Student: The target is an Imm8 family immunity protein from Streptosporangiaceae: MRAEVKGFHSPDLAWGMEIPSGDCFGIVLQIFIGPIGGDGEESFDVLICTPDYLQKQVRESGIVDGRHHLIIDTFDHQKIEYYIQKRVASIESETWDRLAEKLGRIGLWEYEDYED

The starting nanobody, numbered sequentially like the target, is: QVQLVESGGGSVQAGGSLRLSCAASGKLGSNYIVGWFRQAPGKEREGVAALKLSDGKTYYADSVKGRFTVSLDNAKNTVYLQMNSLKPEDTALYYCAAYERPSGSDSPFRIKYYWGQGTQVTVSA

Computed backbone of the complex, before any changes:
Amino acid sequence: MRAEVKGFHSPDLAWGMEIPSGDCFGIVLQIFIGPIGGDGEESFDVLICTPDYLQKQVRESGIVDGRHHLIIDTFDHQKIEYYIQKRVASIESETWDRLAEKLGRIGLWEYEDYED
Amino acid sequence: QVQLVESGGGSVQAGGSLRLSCAASGKLGSNYIVGWFRQAPGKEREGVAALKLSDGKTYYADSVKGRFTVSLDNAKNTVYLQMNSLKPEDTALYYCAAYERPSGSDSPFRIKYYWGQGTQVTVSA
Repeated sequence: MRAEVKGFHSPDLAWGMEIPSGDCFGIVLQIFIGPIGGDGEESFDVLICTPDYLQKQVRESGIVDGRHHLIIDTFDHQKIEYYIQKRVASIESETWDRLAEKLGRIGLWEYEDYED
Repeated sequence: QVQLVESGGGSVQAGGSLRLSCAASGKLGSNYIVGWFRQAPGKEREGVAALKLSDGKTYYADSVKGRFTVSLDNAKNTVYLQMNSLKPEDTALYYCAAYERPSGSDSPFRIKYYWGQGTQVTVSA
């Protein structure tokens, strides 16, 4: 079983329509991923940030875990989408649940802390 | 805990107009982005228009600039998409979405996302 990206959304940016200002930003990107050619999707979240943003966070908190960070120099939504799509396409598993666990290496899976 | 319900879809001839509504059941805070998305059969979901509540700025995909307008009615807690000069290429299932950051969270993640069920727009040649 392989996966594909179904869409992108951000709570911090009008994704695909807005460019962040300046060199110090961090934006969350929600990646909708589901089975190739199939119905359904689940979300996997990444933080897209610049080195200056990351440095600021480290100075404020002392330590940043770095999990699910995409550190970029110049904002280019097409390059970011291509990189993510390429990483998603490189992952294969026997079932959706096992595939989604591997996709959790790319972004925070919405069911990673599922309590039901 | 926001529910979103789209309405206003339907069939129209090319060159016609439709107005979509997205009624929110809960309060949309000033730091929300509310967006309209569409998905045609066999295509990826794409952003069409967005309204940032923090500054009231609007954003549009190039394919709809000058034809579509997004707006908010605060009193009705409803976001609209006015679609003019419709083309067959605008045929799709249209969704609205809203999101909020949980207050008091130390993590940049775990954003609550709210999507409507979608409303169909069909434009005949």

Tutor: The structures and binding effects we discuss are plausible, but all are computed and none is measured.

Student: How would you describe the impact of the binder mutation p.Tyr99Phe?

Tutor: Strongly positive, the prediction says, so it becomes the current lead. This CDR3 residue keeps touching target His9 and Pro11 and adds target Phe32, which binder Trp115 lets go. Dropping the hydroxyl may suit these largely nonpolar neighbours.

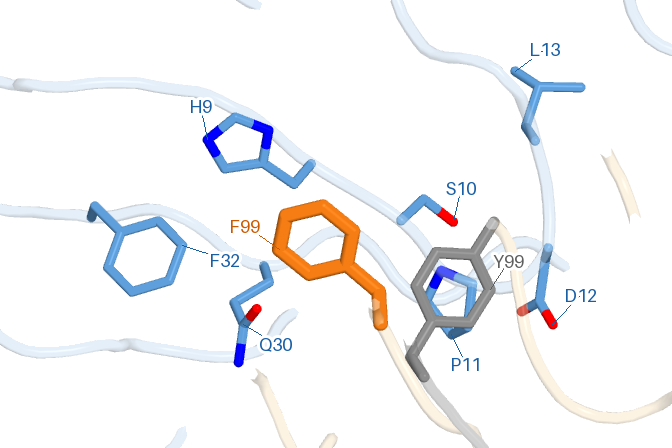
The p.Tyr99Phe mutation, with the old side chain gray, the new one orange and target residues, including His9, Pro11 and Phe32, blue. In every panel, a dashed line is a polar contact in that particular model; the description keeps to bonds found in a majority of the models.

Student: Where does p.Ile111Leu stand relative to the current lead?

Tutor: Far behind in predicted binding. Leucine at this CDR3 position still meets target Pro11, Val28 and Gln30, but the backbone hydrogen bonds to target Gln30 and Asp45 disappear. Moving the side chain's branch may disturb how the loop sits.

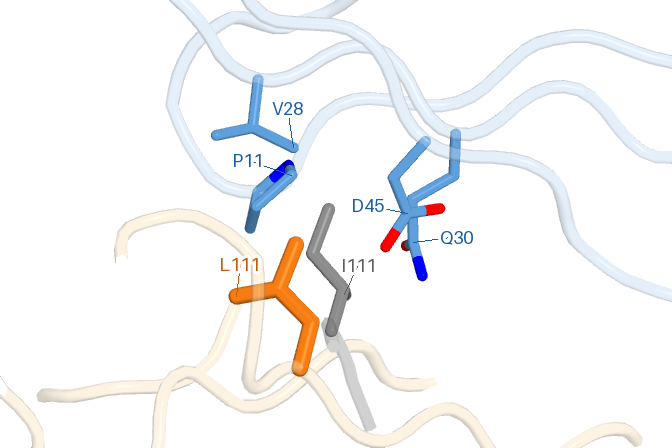
The p.Ile111Leu mutation beside target Pro11, Val28, Gln30 and Asp45.

Student: Would a variant combining p.Phe99Val, p.Ile111Phe and p.Tyr113Leu in CDR3 lose grip?

Tutor: No, its grip is expected to tighten, and all three carry forward. Binder Val99 keeps target His9 and Pro11 but leaves Phe32. Binder Phe111 lies against target Pro11, Val28 and Gln30 without isoleucine's backbone hydrogen bonds. Binder Leu113 touches target His9 and Phe32, giving up tyrosine's hydrogen bond to target Glu110. This round cannot apportion the credit.

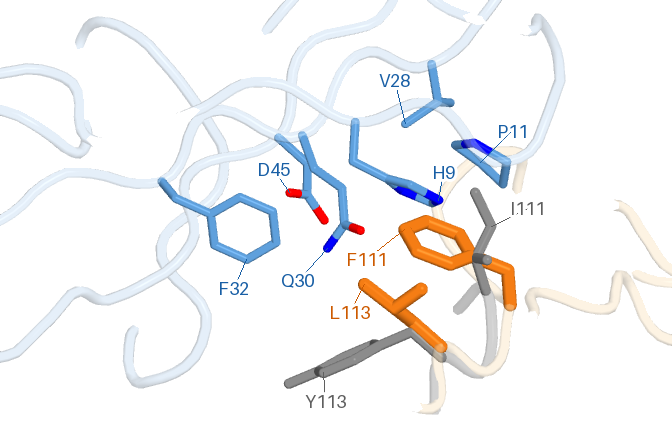
The p.Ile111Phe and p.Tyr113Leu mutations near target His9, Pro11, Gln30 and Phe32, with the old binder overlaid on the new pose.

Student: What verdict would you give p.Ile33Thr?

Tutor: Favourable; predicted binding goes up, making this the current lead. In CDR1, isoleucine touches target Asp12, whereas threonine has no lasting contact. Removing a greasy group from beside a charge might help, though the contacts alone don't explain the gain.

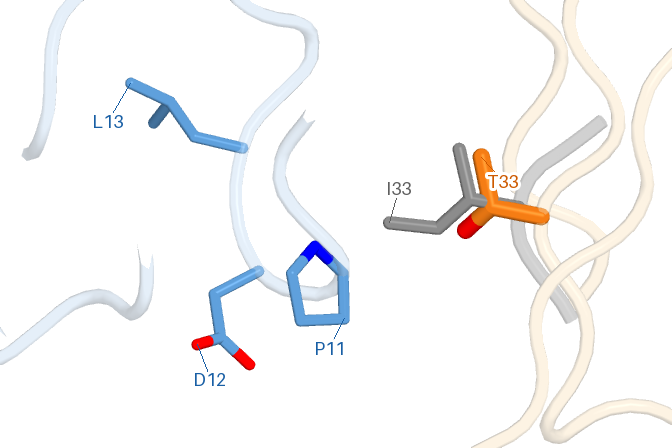
The p.Ile33Thr mutation near target Pro11, Asp12 and Leu13.

Student: Does p.Phe111Met gain or lose affinity?

Tutor: It loses a great deal of predicted affinity. The binder's ring rests on target Pro11, Val28 and Gln30, and a flexible chain may replace it poorly. The variant cannot be placed reliably, so its contacts are unknown.

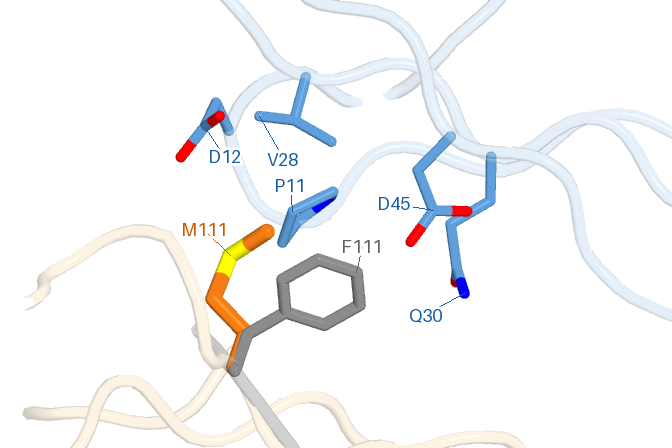
The p.Phe111Met variant overlaid on the earlier pose, near target Pro11, Val28 and Gln30.

Student: What is the impact of p.Val99Ile, p.Arg101Asp and p.Pro108Ala together?

Tutor: Very negative, by prediction. In the current lead's CDR3, Val99 touches target His9 and Pro11, Arg101 forms a salt bridge with target Asp12, and Pro108 meets target Leu47. An aspartate facing Asp12 could be repelled, but with combined mutations and no trustworthy pose, that is conjecture.

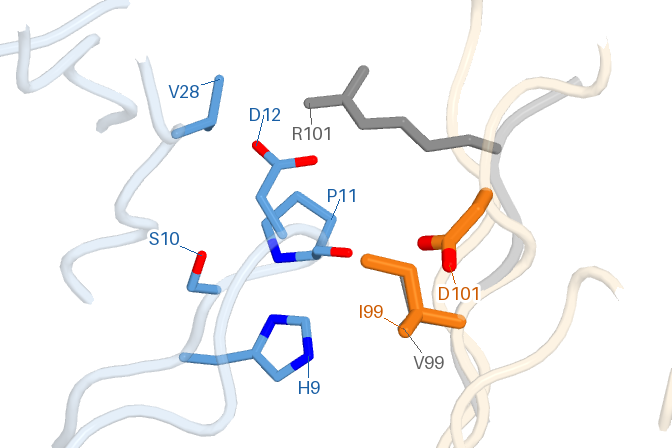
The p.Val99Ile and p.Arg101Asp mutations overlaid on the earlier pose, near target His9, Pro11 and Asp12.

Student: Where does the combination of p.Val99Ile, p.Phe111Ile and p.Leu113Phe stand?

Tutor: Far behind the current lead, as modelled. Binder Ile99 adds target Ser10, Ile111 regains backbone hydrogen bonds to target Gln30 and Asp45, and Phe113 reaches target Phe32. However, the binder shifts, and its framework residues Glu44 and Arg45 lose their hold on target Lys6, with Glu44 also leaving target Gln85. The local gains may come at the framework's expense.

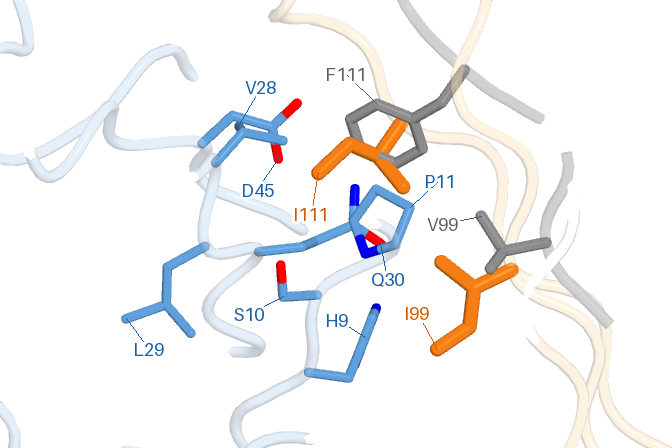
The p.Phe111Ile and p.Val99Ile mutations near target Ser10, Pro11, Gln30 and Asp45.

Student: If p.Leu113Ile were made, would the binder lose grip?

Tutor: Yes, its grip is predicted to loosen. Both isomers touch target His9, so the contacts don't explain it; branching nearer the backbone may fit less comfortably.

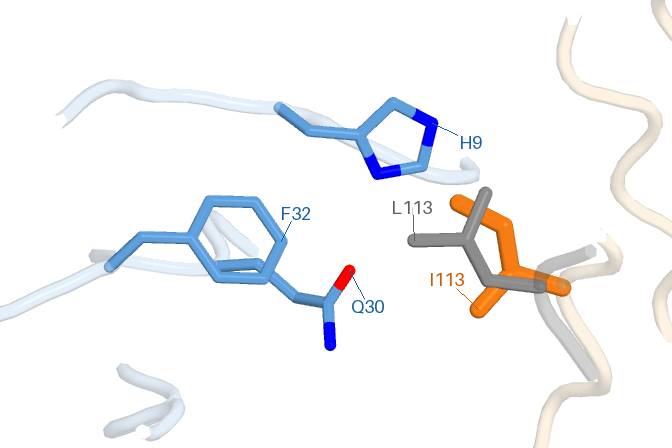
The p.Leu113Ile mutation beside target His9, Gln30 and Phe32.

Student: What is your verdict on p.Val99Leu?

Tutor: Unfavourable; computed binding goes down. Leucine meets target His9 and Pro11 just as valine does. Its extra carbon finds no new partner, though why that costs anything is unclear.

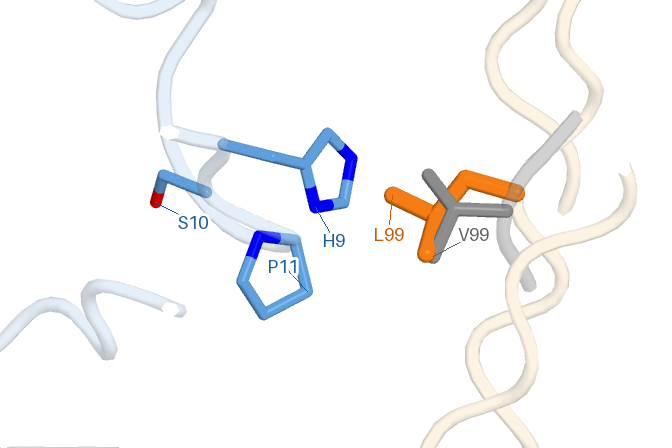
The p.Val99Leu mutation beside target His9, Ser10 and Pro11.

Student: Explain whether p.Tyr59Ile gains or loses affinity.

Tutor: It loses affinity in the prediction. Either residue at this CDR2 position contacts target Ala14, Met17 and Glu18, and binder Ala61 now touches Met17 too. Tyrosine's broad ring perhaps covers that patch better.

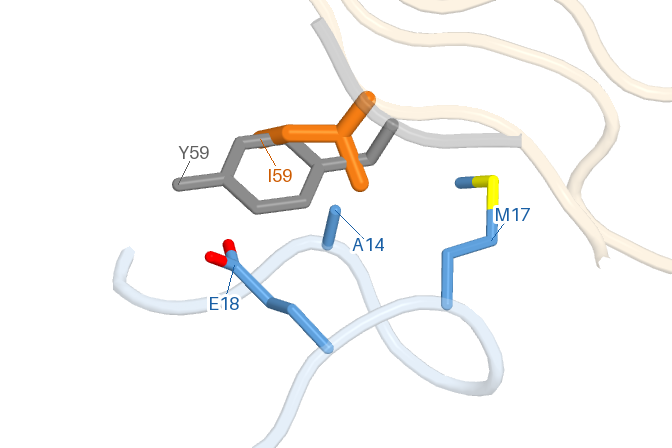
The p.Tyr59Ile mutation beside target Ala14, Met17 and Glu18.

Student: How would you describe the joint impact of p.Val99Lys, p.Pro108Ile and p.Leu113Gln?

Tutor: Sharply negative, as computed. Binder Lys99 adds hydrogen bonds to the backbone of target Ser10 and Leu13, and Ile108 keeps proline's contact with target Leu47. Binder Gln113 trades leucine's packing for hydrogen bonds to target His9 and Gln30. The new bonds may not repay the cost of stripping water from polar groups, but no single mutation can be blamed.

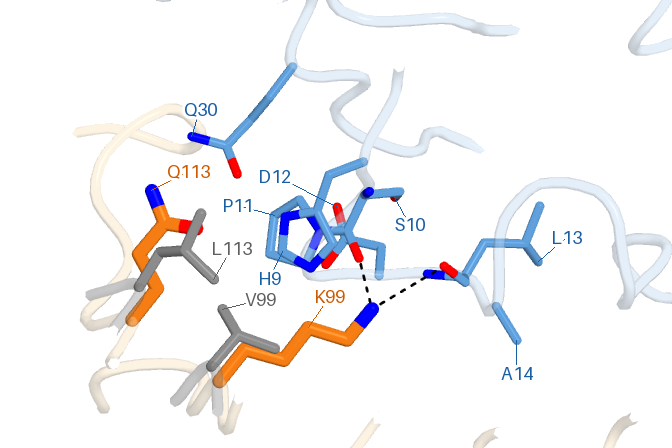
The p.Val99Lys and p.Leu113Gln mutations near target His9, Ser10, Leu13 and Gln30.

Student: Where does p.Phe111Ile alone stand against the current lead?

Tutor: Far behind in predicted binding. Isoleucine keeps target Pro11 and Gln30 but no longer reaches Val28, suggesting that the ring's span matters here.

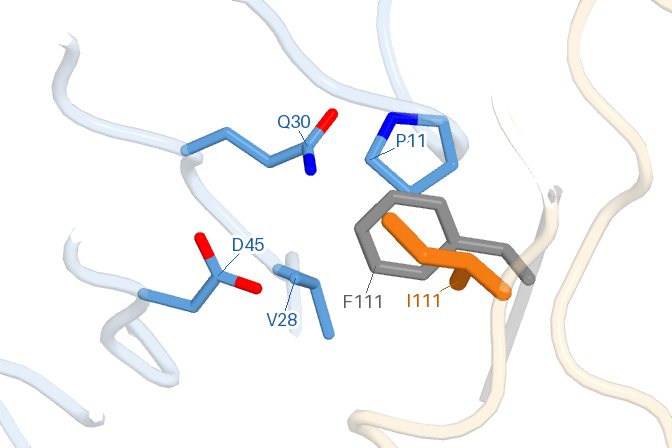
The p.Phe111Ile mutation beside target Pro11, Val28 and Gln30.

Student: Would p.Leu113Tyr loosen the binder's grip?

Tutor: Yes, its modelled grip loosens greatly. Tyrosine keeps target His9 and adds Ser10, but binder Val99 loses its own contact with His9. The larger ring may crowd a surface that the two positions share.

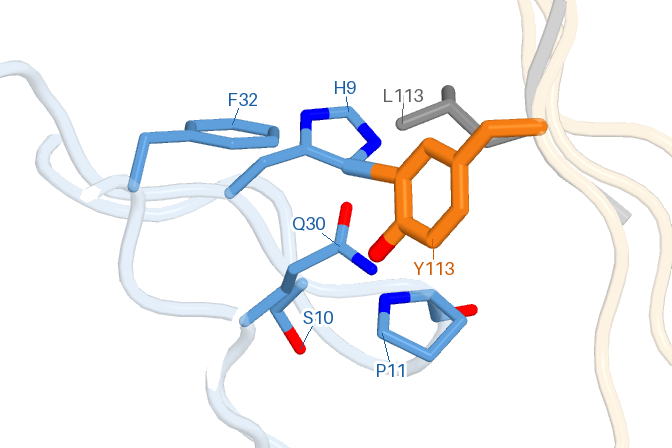
The p.Leu113Tyr mutation near target His9, Ser10 and Phe32.

Student: What verdict does p.Phe109Ile get?

Tutor: Highly unfavourable; predicted binding falls steeply. This CDR3 phenylalanine nestles among target Val28, Asp45, Val46, Leu47 and Leu108, while isoleucine only grazes Val28 and Asp45. It seems too short to fill this mostly hydrophobic site.

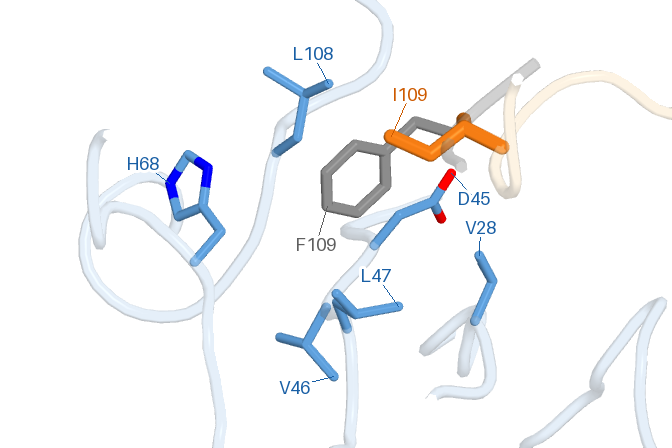
The p.Phe109Ile mutation among target Val28, Asp45, Val46, Leu47 and Leu108.

Student: Does p.Arg101Lys gain or lose affinity?

Tutor: Neither; predicted affinity is roughly conserved, and the current lead keeps arginine. Lysine gives up contact with target Pro11 but preserves the salt bridge to target Asp12, so the positive charge is probably what counts.

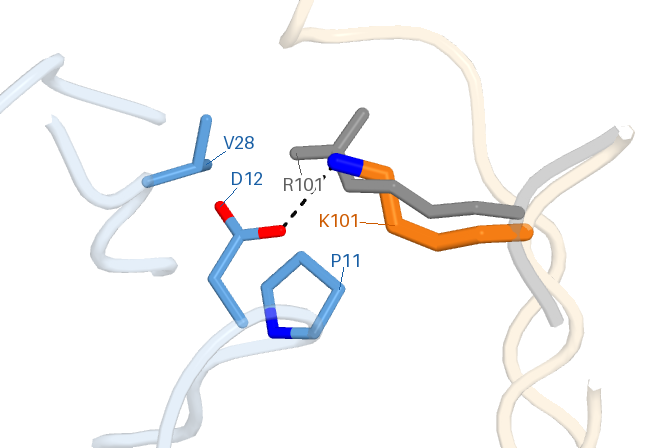
The p.Arg101Lys mutation beside target Pro11 and Asp12.

Student: What impact does p.Phe111Arg have?

Tutor: A negative one, the prediction suggests. Arginine keeps target Pro11 and makes a backbone hydrogen bond to target Gln30, but loses the ring's packing against Val28 and Gln30. Binder Pro108 picks up target Val28, and binder Arg110 engages target Asp45 and Leu108, which may be why the loss is milder than with isoleucine.

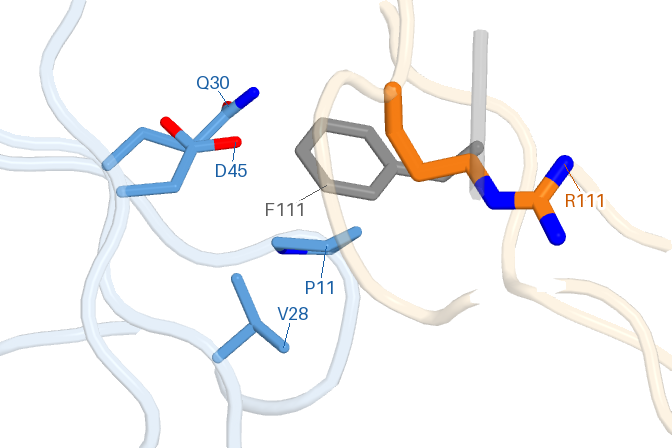
The p.Phe111Arg mutation beside target Pro11, Val28, Gln30 and Asp45.

Student: Where does p.Val99Arg stand?

Tutor: Behind the current lead in computed binding. Arginine retains valine's partners and forms hydrogen bonds to the backbone of target Ser10 and Pro11, but binder Phe111 loses target Val28. Accommodating the long, charged chain may disturb nearby packing.

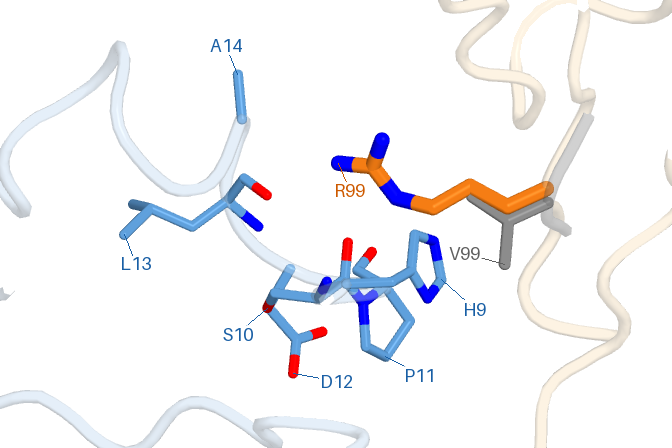
The p.Val99Arg mutation near target His9, Ser10 and Pro11.

Student: Which design comes out best overall?

Tutor: The one from the fourth round, which differs from the start by p.Ile33Thr, p.Tyr99Val, p.Ile111Phe and p.Tyr113Leu. It is predicted to bind far better than the starting nanobody, and its interface is modelled with confidence. Its sequence is: QVQLVESGGGSVQAGGSLRLSCAASGKLGSNYTVGWFRQAPGKEREGVAALKLSDGKTYYADSVKGRFTVSLDNAKNTVYLQMNSLKPEDTALYYCAAVERPSGSDSPFRFKLYWGQGTQVTVSA

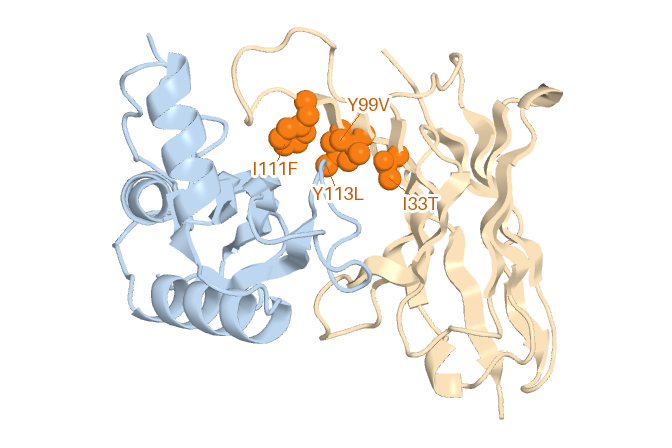
The whole final complex, with the target pale blue, the binder pale orange and the side chains that differ from the start as orange spheres.

Student: So what does this target want from a binder?

Tutor: The predictions favour a closely fitted, largely hydrophobic CDR3. Binder Phe109 fills the site around target Val28, Val46, Leu47 and Leu108, while binder Phe111 spans target Pro11, Val28 and Gln30. Alongside those rings, they favour modest nonpolar side chains at target His9, namely binder Val99 and Leu113, and a positive charge at binder position 101 facing target Asp12.

Outside CDR3, they prefer threonine to isoleucine at binder position 33, and tyrosine to isoleucine at 59. The modelled interface also includes salt bridges from binder Lys52 and Arg45 to target Glu18 and Glu41, respectively, and framework contacts with target Lys6, His9 and Phe32, though no round mutates the binder residues involved.

The predictions argue against replacing either CDR3 phenylalanine, enlarging binder Val99 or Leu113 in this setting and, less certainly, reversing the charge at 101. They also caution against treating leucine and isoleucine as interchangeable, or accepting extra hydrogen bonds at the price of existing packing.